The starting design is an antibody Fv modelled against a bacterial BrnT family toxin.

Target sequence: MAQLAFLDKNRVILEDLEHSDDEKRYYCLGKIAEGVLTVRFTYRKKQIRIIGAGYWRKGKQIYERENKVH

Starting design: VH: QVQLVQSGAEVKKPGSSVKVSCKASGGTFSFYGAGWVRQAPGQGLEWVGSVFPVFDNPNYARKFQGRVTITADKSSNIAYMELTSLRFEDTAVYYCARIIIHVSSSPDPSIGMTMDVWGQGTTVTVSS VL: QSALTQPPSASGSPGQSVTISCTGTYNDDDDSADVSWYQQHAGKVPKLMIFEDSKRPSGVPDRFSGSKSGNTASLTVSGLQAEDEADYYCSSADFLHLIFVFGGGTKLTVL

This is the structural model for those sequences.
């Protein structure tokens, strides 16, 4: 249910500068029922394409820091 | 089957406000969105705004920003749209619609959303 | 905001096929946002006919088909029937920003 991370009003969107040479790539860090999900995606012409999703420990830490969650 | 039932027609004066309700029966808004679309007489469909109730994340079309508030009550399965500072051009039928999210299963899944179930509409007439 | 352009009208005779176009503001061959199509009979509520460019909800007859090539989506109504006379709207959505856009609508007349 990777799409649910995008609905979190406290989501954090980060550009993946390492992989954005030809097509910009992003991470969406969003809280869902199971925890903070990290979704890797591209965005072009208003279309989101999901590259991968997982529970990334650093992604959770970034989410909590940006939203000041303990 | 889910049905969306809206509140009744309203006649309002310019400068006043209107609040339209939309209740889901036979289902919930839960992980679905609630969208609001209006149609002025003889005109096309125009998106007003939407919210996903569980996420409390309303968003509004630019032309309504500052005049519209969209809310939802998860416990009662009712969504609301309030439009303030009414003008003659706000005369329209206001529809609520359930928003579903769809994810394609192609090699790189894409995310979209659409309005699959529509309420019967609420006519709002702004006249002096 | 992006705009979706539809012809204001289309027509056909019973049994024929009619195609309604919906063109976005992007003009290259790359992917664009998924398109939905809605049917609205006069005085009635809109009904979802097509989503994800080409998928039909349960209960929509297969003579309604959708496709997309580049920046242009198409709704084709084959085996045209009198009850197909209605207004047809395309729509797209930007899921990242939670925005919807509707085309201006096409009035389909069955001759």
């Amino acid at each position: 249910m990777a799409q649910l991370a995008f609905l979190d009003k406290n989501r954090v969107i980060l550009e993946d500068l390492e992989h954005s040479d030809d097509e910009k790539r992003y991470y969406c860090l969003g809280k869902i029922a199971e925890g903070v999900l990290t979704v890797r995606f591209t965005y072009r012409k208003k279309q989101i394409r999901i590259i991968g999703a997982g529970y990334w420990r650093k992604g959770k830490q970034i989410y909590e820091r940006e939203n000041k969650v303990h | 089957q889910v049905q969306l039932v809206q509140s009744g027609a309203e006649v309002k004066k310019p400068g006043s406000s209107v609040k339209v309700s939309c209740k889901a029966s036979g289902g919930t808004f839960s992980f679905y969105g609630a969208g609001w679309v209006r149609q002025a007489p003889g005109q096309g469909l125009e998106w007003v705004g939407s919210v996903f109730p569980v996420f409390d994340n309303p968003n509004y079309a630019r032309k309504f920003q500052g005049r519209v508030t969209i809310t939802a009550d998860k416990s009662s399965n009712i969504a609301y749209m309030e439009l303030t500072s009414l003008r003659f051009e706000d005369t329209a039928v206001y529809y609520c619609a359930r928003i579903i999210i769809h994810v394609s299963s192609s090699p790189d899944p894409s995310i979209g959303m659409t309005m699959d179930v529509w309420g019967q509409g609420t006519t709002v007439t702004v006249s002096s | 905001q992006s705009a979706l352009t539809q012809p204001p009208s289309a027509s056909g005779s019973p049994g024929q096929s009619v195609t309604i176009s919906c063109t976005g503001t992007y003009n290259d061959d790359d992917d664009s946002a998924d398109v939905s199509w809605y049917q609205q009979h006069a005085g009635k509520v809109p009904k979802l006919m097509i989503f994800e460019d080409s998928k039909r909800p349960s209960g929509v007859p297969d003579r309604f088909s959708g496709s997309k090539s580049g920046n242009t989506a198409s709704l084709t109504v084959s085996g045209l029937q009198a009850e197909d006379e209605a207004d047809y709207y395309c729509s797209s959505a930007d899921f990242l920003h939670l925005i919807f856009v509707f085309g201006g609508g096409t009035k389909l007349t069955v001759l």

Heavy-chain CDR-H2 rests on the target helix bearing Leu4 and Leu7, while CDR-H3 pairs backbone to backbone with target strand residues Ile48 and Ile50. Light-chain CDR-L3 covers a hydrophobic patch spanning helix and strands, and CDR-L1 aspartates meet target Arg44 and Arg49. Numbering runs sequentially along each chain.

Every structure and shift in binding here is predicted, not measured. Each design is compared with the parent, the best design so far, and its changes are dropped unless stated otherwise.

Do heavy-chain D56G and light-chain D28E improve recognition of the target? The aspartates form salt bridges with target Lys9 and Arg44, respectively. No, predicted recognition worsens, and the binding mode becomes uncertain. Either bridge may have suffered.

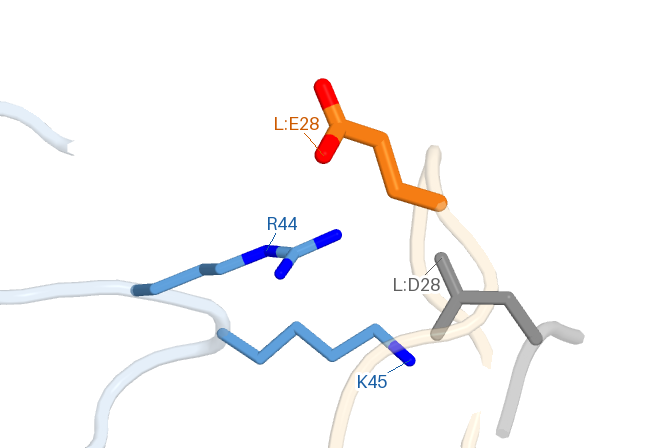
Light-chain D28E is laid onto the parent's pose, with the old side chain gray, the new one orange, and target Arg44 and Lys45 blue. Only one of the repeated predictions is pictured each time, with dashes for its possible hydrogen bonds; the description keeps to bonds found in a majority of the models.

What do heavy-chain N57V and light-chain F95Q do to affinity? The asparagine hydrogen-bonds to the backbone of target Leu7, and the phenylalanine touches target Gln3, Phe6, Leu7 and Ile48. They lower predicted affinity, leaving no reliable placement. Valine's side chain cannot hydrogen-bond and glutamine is polar, so either could be responsible.

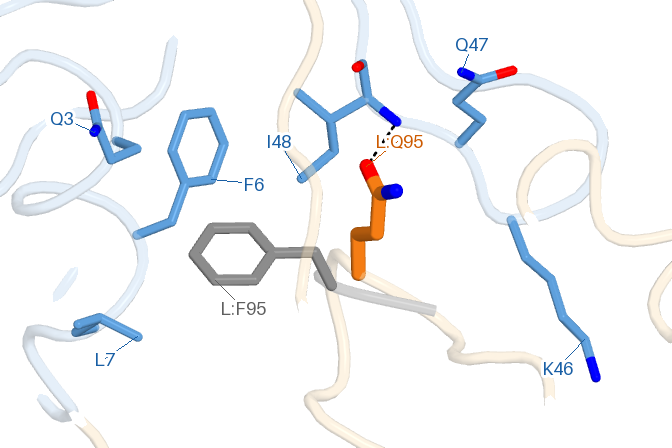
Light-chain F95Q is shown with target Gln3, Phe6, Leu7 and Ile48.

Would swapping in light-chain L98Y be an upgrade for binding? The leucine only grazes target Leu7. No, it is a predicted downgrade. The new contacts are uncertain, but a bulky ring may not fit here.

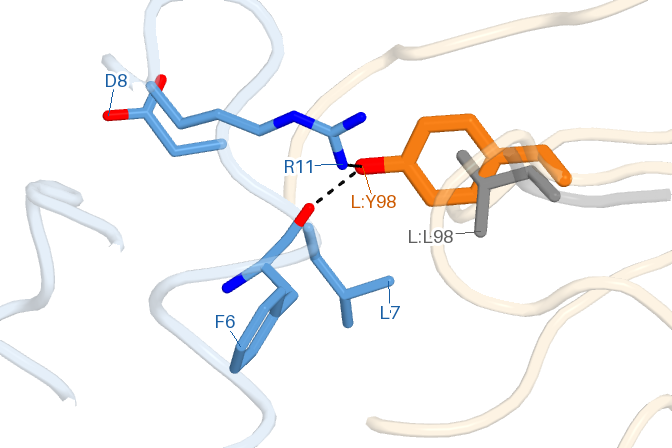
Light-chain L98Y appears beside target Phe6, Leu7, Asp8 and Arg11.

Is complex formation favoured or disfavoured by light-chain D28E alone? The aspartate pairs with target Arg44. It is disfavoured in the prediction, with no dependable pose. Glutamate keeps the charge, so its extra length is the likely problem.

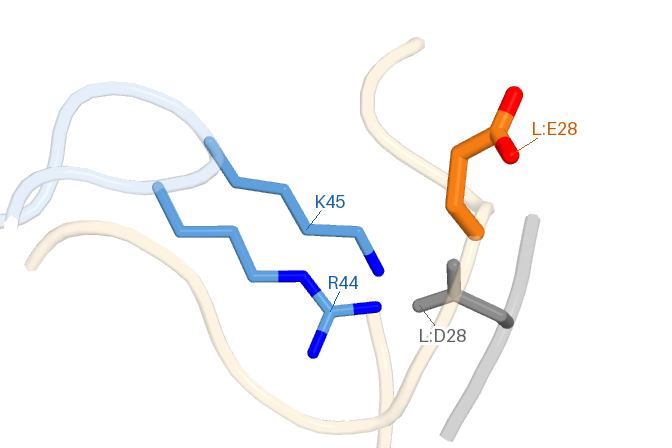
Light-chain D28E is overlaid on the parent's pose near target Arg44 and Lys45.

Does heavy-chain I111M confer better recognition? The isoleucine lies against target Gln3, Phe6, Ile48 and Ile50, and its backbone bonds to that of Ile48. No, modelled recognition worsens and the docking is unclear. Isoleucine's β-branched shape may support strand pairing better than flexible methionine does.

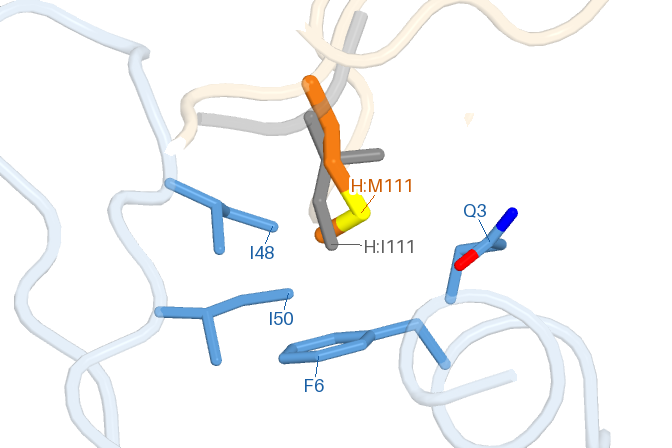
Heavy-chain I111M is drawn among target Gln3, Phe6, Ile48 and Ile50.

What does light-chain D30N do to affinity? The aspartate rests against target Arg44 in a salt bridge. It leaves predicted affinity about unchanged. Asparagine makes no lasting contact, and heavy-chain Asp108 leaves target Arg49. This bridge seems dispensable, perhaps because light-chain Asp28 also engages Arg44.

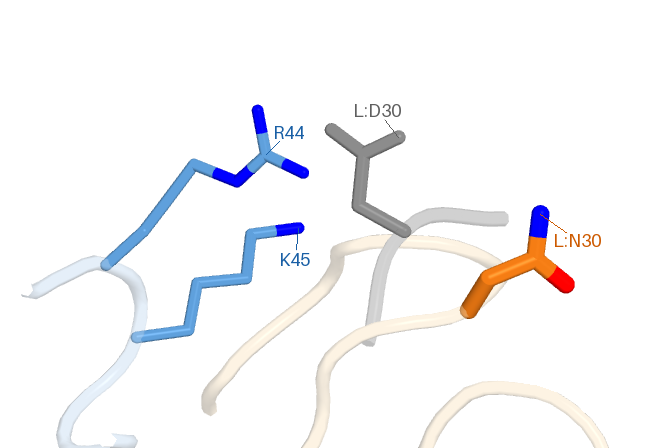
Light-chain D30N is shown near target Arg44 and Lys45.

Suppose heavy-chain S110G is swapped in: is that an upgrade? The serine touches target Gln47. No, it is a computed downgrade, without a trustworthy pose. Glycine removes the side chain and may loosen the loop where it pairs with the target strand.

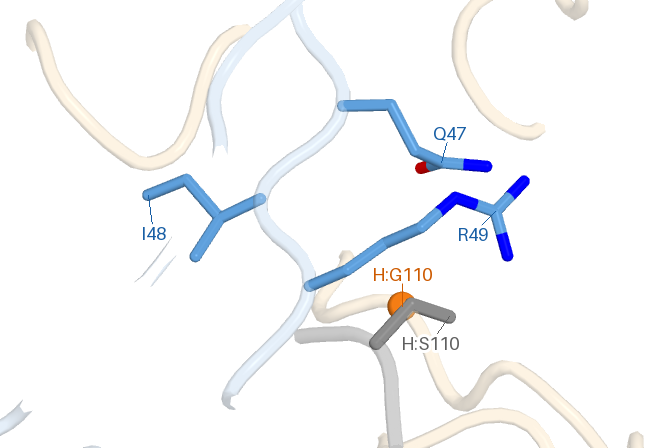
Heavy-chain S110G appears with target Gln47, Ile48 and Arg49.

Do heavy-chain I111W and light-chain F95R favour or disfavour complex formation? Both original residues contact target Gln3, Phe6 and Ile48, among others. They are predicted to disfavour it, and the arrangement is unresolved. Tryptophan's bulk or arginine's charge could each disrupt this largely hydrophobic patch.

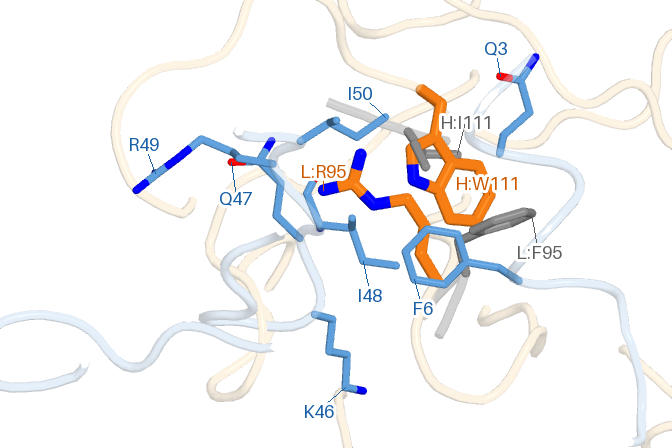
Heavy-chain I111W and light-chain F95R are laid onto the parent's pose by target Gln3, Phe6, Ile48 and Ile50.

Does heavy-chain D108T improve recognition? The aspartate leans on target Arg49. No, predicted recognition is essentially unaffected. Threonine just brushes target Arg49 and Ile50, while light-chain Tyr26 gains contact with target Lys46. The negative charge appears unnecessary here.

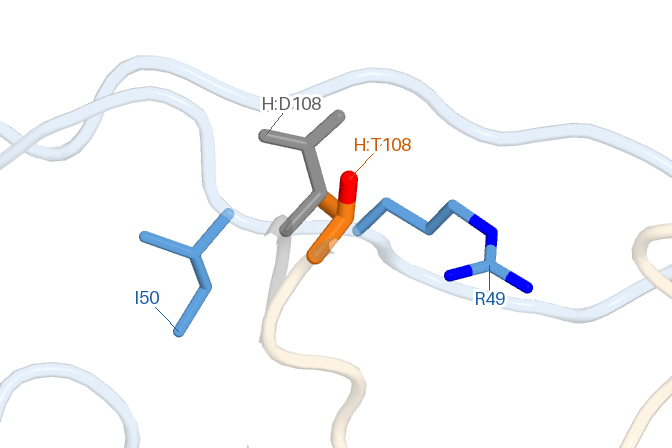
Heavy-chain D108T is drawn beside target Arg49 and Ile50.

What does light-chain L96H do to affinity? The leucine nestles among target Phe6, Phe41, Tyr43 and Ile48, with a backbone hydrogen bond to target Arg11. It lowers expected affinity, and no clear binding mode emerges. Polar histidine probably suits this greasy pocket poorly.

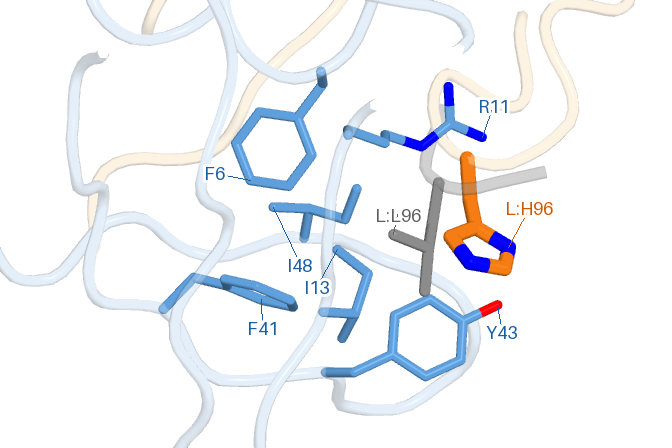
Light-chain L96H is shown with target Phe6, Arg11, Phe41, Tyr43 and Ile48.

Would heavy-chain D108E with light-chain I99L be an upgrade? The aspartate touches target Arg49, while the isoleucine has no persistent target contact. No, the pair is a predicted downgrade. With the geometry uncertain, contacts cannot explain the loss or assign it to either change.

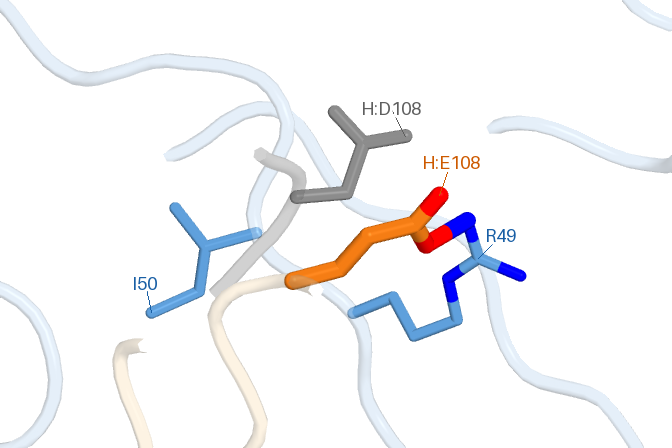
Heavy-chain D108E appears near target Arg49 and Ile50.

Is complex formation favoured or disfavoured by heavy-chain H102T and S110I? The histidine has no stable target contact, and the serine touches target Gln47. It is favoured in the prediction, and this design becomes the parent. Thr102 likewise makes no stable contact, but Ile110 reaches both target Gln47 and Arg49. Heavy-chain Asp56 adds a backbone hydrogen bond to target Lys9, and light-chain Leu98 settles against target Leu7. Heavy-chain Ile101 and Ile111 lose target Leu7 and Phe6, respectively. The new isoleucine may steady the strand pairing and cover the nonpolar stems of its target neighbours, though neither change is tested alone.

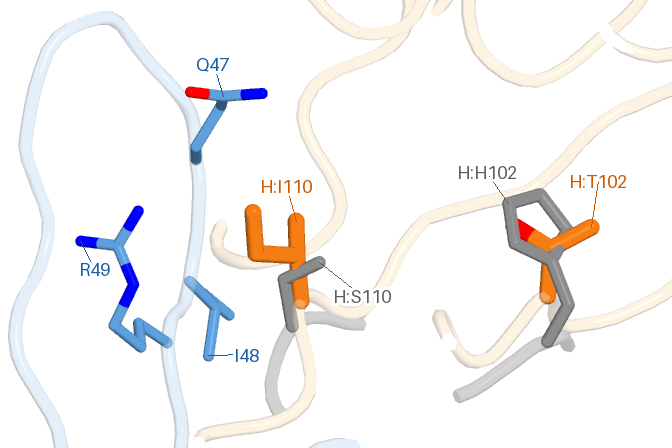
Heavy-chain S110I and H102T are shown with target Gln47, Ile48 and Arg49.

Does heavy-chain N57Y confer improved recognition? The asparagine hydrogen-bonds to the backbone of target Leu7. No, predicted recognition worsens greatly, and the antibody cannot be placed reliably. As with the earlier valine design, losing a short polar side chain that reaches the backbone is a plausible cause.

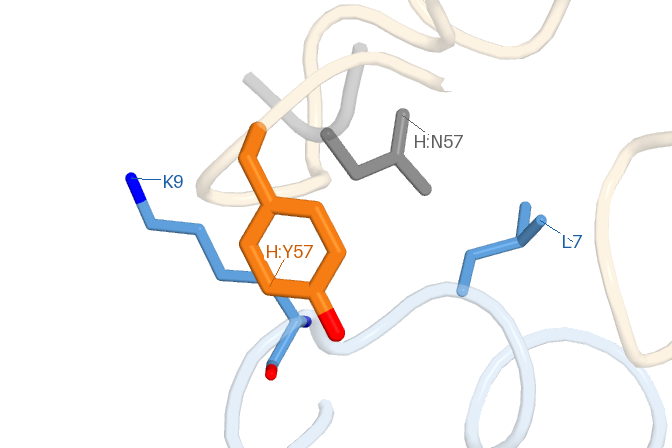
Heavy-chain N57Y is overlaid on the parent's pose beside target Leu7 and Lys9.

What does heavy-chain F31Y do to affinity? In the parent, the phenylalanine lies against target Leu4. It raises predicted affinity, and the change is carried forward. Tyrosine keeps the same contact, so the contacts do not explain the gain. Its hydroxyl might suit a partly exposed position.

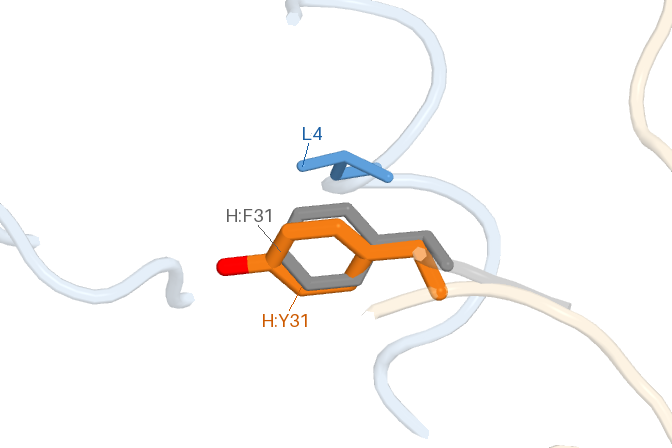
Heavy-chain F31Y is drawn with target Leu4.

Suppose heavy-chain F52W is swapped in: is that an upgrade? The phenylalanine rests on target Leu7. Yes, it is a predicted upgrade and joins the parent. Tryptophan stays on Leu7, while light-chain Asp30 gains a salt bridge to target Lys46 and light-chain Asp29 loses contact with target Lys45. The broader ring may cover the leucine more fully.

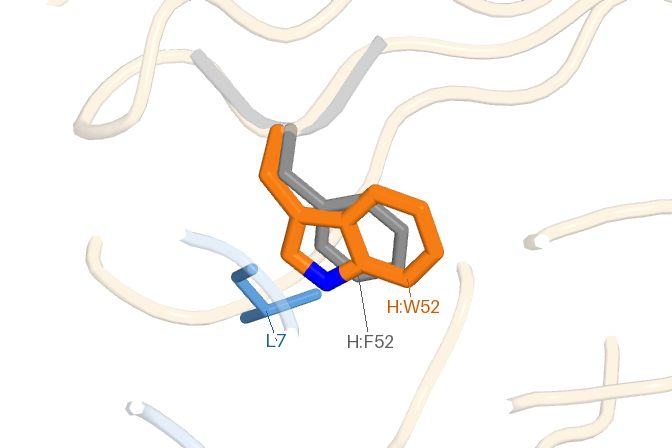
Heavy-chain F52W appears beside target Leu7.

Does light-chain F95I favour or disfavour complex formation? The phenylalanine now touches target Phe6, Leu7 and Ile48. It is predicted to disfavour it strongly. Isoleucine retains only Ile48, light-chain Leu98 loses target Leu7, and the bridge to target Lys46 breaks. Heavy-chain CDR-H3 gains helix contacts, but these apparently cannot replace a ring that spans helix and strand.

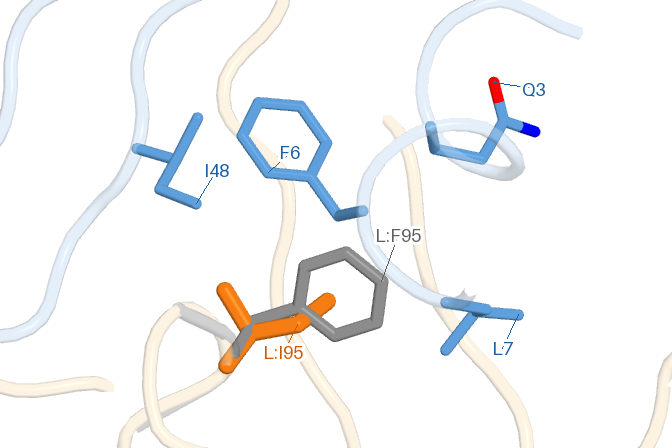
Light-chain F95I is shown among target Gln3, Phe6, Leu7 and Ile48.

Does heavy-chain I110W improve recognition? The isoleucine lies across target Gln47 and Arg49. No, modelled recognition is far worse. Tryptophan keeps both and adds target Ile48, but target Gln3 trades heavy-chain Ile111 for light-chain Phe95, and the Lys46 bridge disappears. The large ring probably displaces its neighbours, so touching more need not mean fitting better.

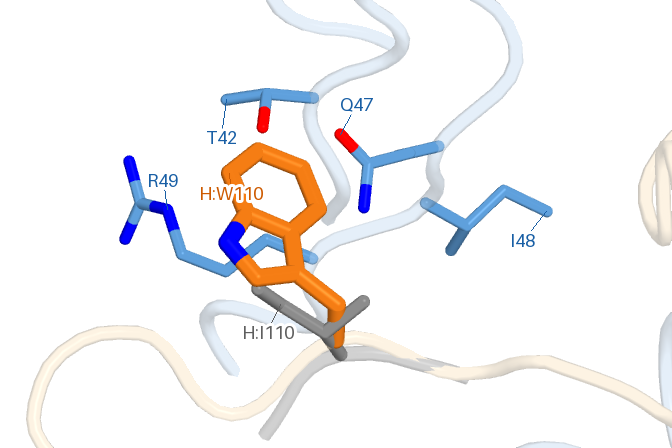
Heavy-chain I110W is drawn with target Thr42, Gln47, Ile48 and Arg49.

What do heavy-chain F55L and I110K do to affinity? The phenylalanine covers target Leu4 and Leu7, and the isoleucine touches target Gln47 and Arg49. They lower predicted affinity sharply. Leu55 keeps only Leu7, and Lys110 keeps both contacts but brings positive charge close to Arg49. Heavy-chain Tyr31 and Ile111 lose target Leu4 and Gln3, respectively, and the Lys46 bridge goes, although CDR-H3 gains backbone hydrogen bonds and a Leu7 contact. Charge repulsion, poorer helix coverage or both may be responsible.

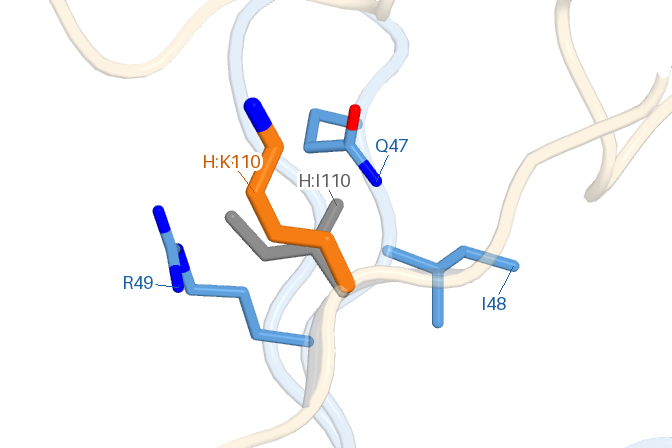
Heavy-chain I110K appears with target Gln47, Ile48 and Arg49.

The best design overall carries heavy-chain F31Y, F52W, H102T and S110I on the original light chain. It is predicted to bind far better than the start, with a confidently modelled interface.

Final design: VH: QVQLVQSGAEVKKPGSSVKVSCKASGGTFSYYGAGWVRQAPGQGLEWVGSVWPVFDNPNYARKFQGRVTITADKSSNIAYMELTSLRFEDTAVYYCARIIITVSSSPDPIIGMTMDVWGQGTTVTVSS VL: QSALTQPPSASGSPGQSVTISCTGTYNDDDDSADVSWYQQHAGKVPKLMIFEDSKRPSGVPDRFSGSKSGNTASLTVSGLQAEDEADYYCSSADFLHLIFVFGGGTKLTVL

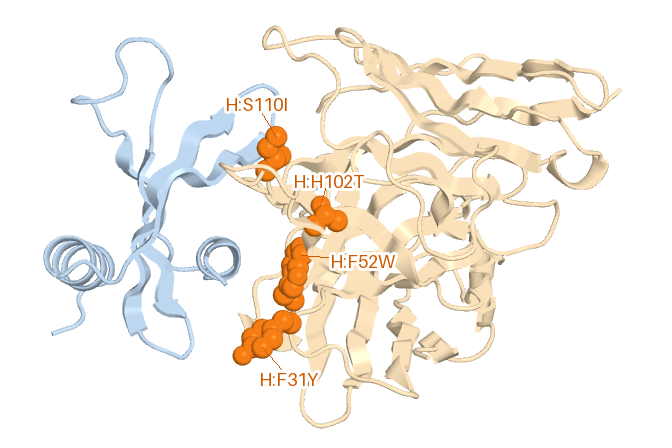
The whole final complex shows the target in pale blue, the binder in pale orange, and side chains that differ from the start as orange spheres.

Against this target, the predictions favour aromatic cover for the helix at Leu4 and Leu7, supplied by heavy-chain Tyr31, Trp52 and Phe55. Beside them, heavy-chain Asn57 bonds to the target backbone and Asp56 pairs with target Lys9. The hydrophobic patch prefers a ring at light-chain 95 and leucine at light-chain 96. Along the target strand, the predictions favour backbone pairing supported by medium-sized, β-branched side chains at heavy-chain 110 and 111, though the gain with Ile110 comes together with Thr102.

The charges at light-chain 30 and heavy-chain 108 each look dispensable in the starting design, whereas lengthening light-chain Asp28 costs predicted binding. The predictions also argue against polar or charged residues in the hydrophobic patch, tyrosine at heavy-chain 57 or light-chain 98, and glycine, tryptophan or probably a positive charge at heavy-chain 110.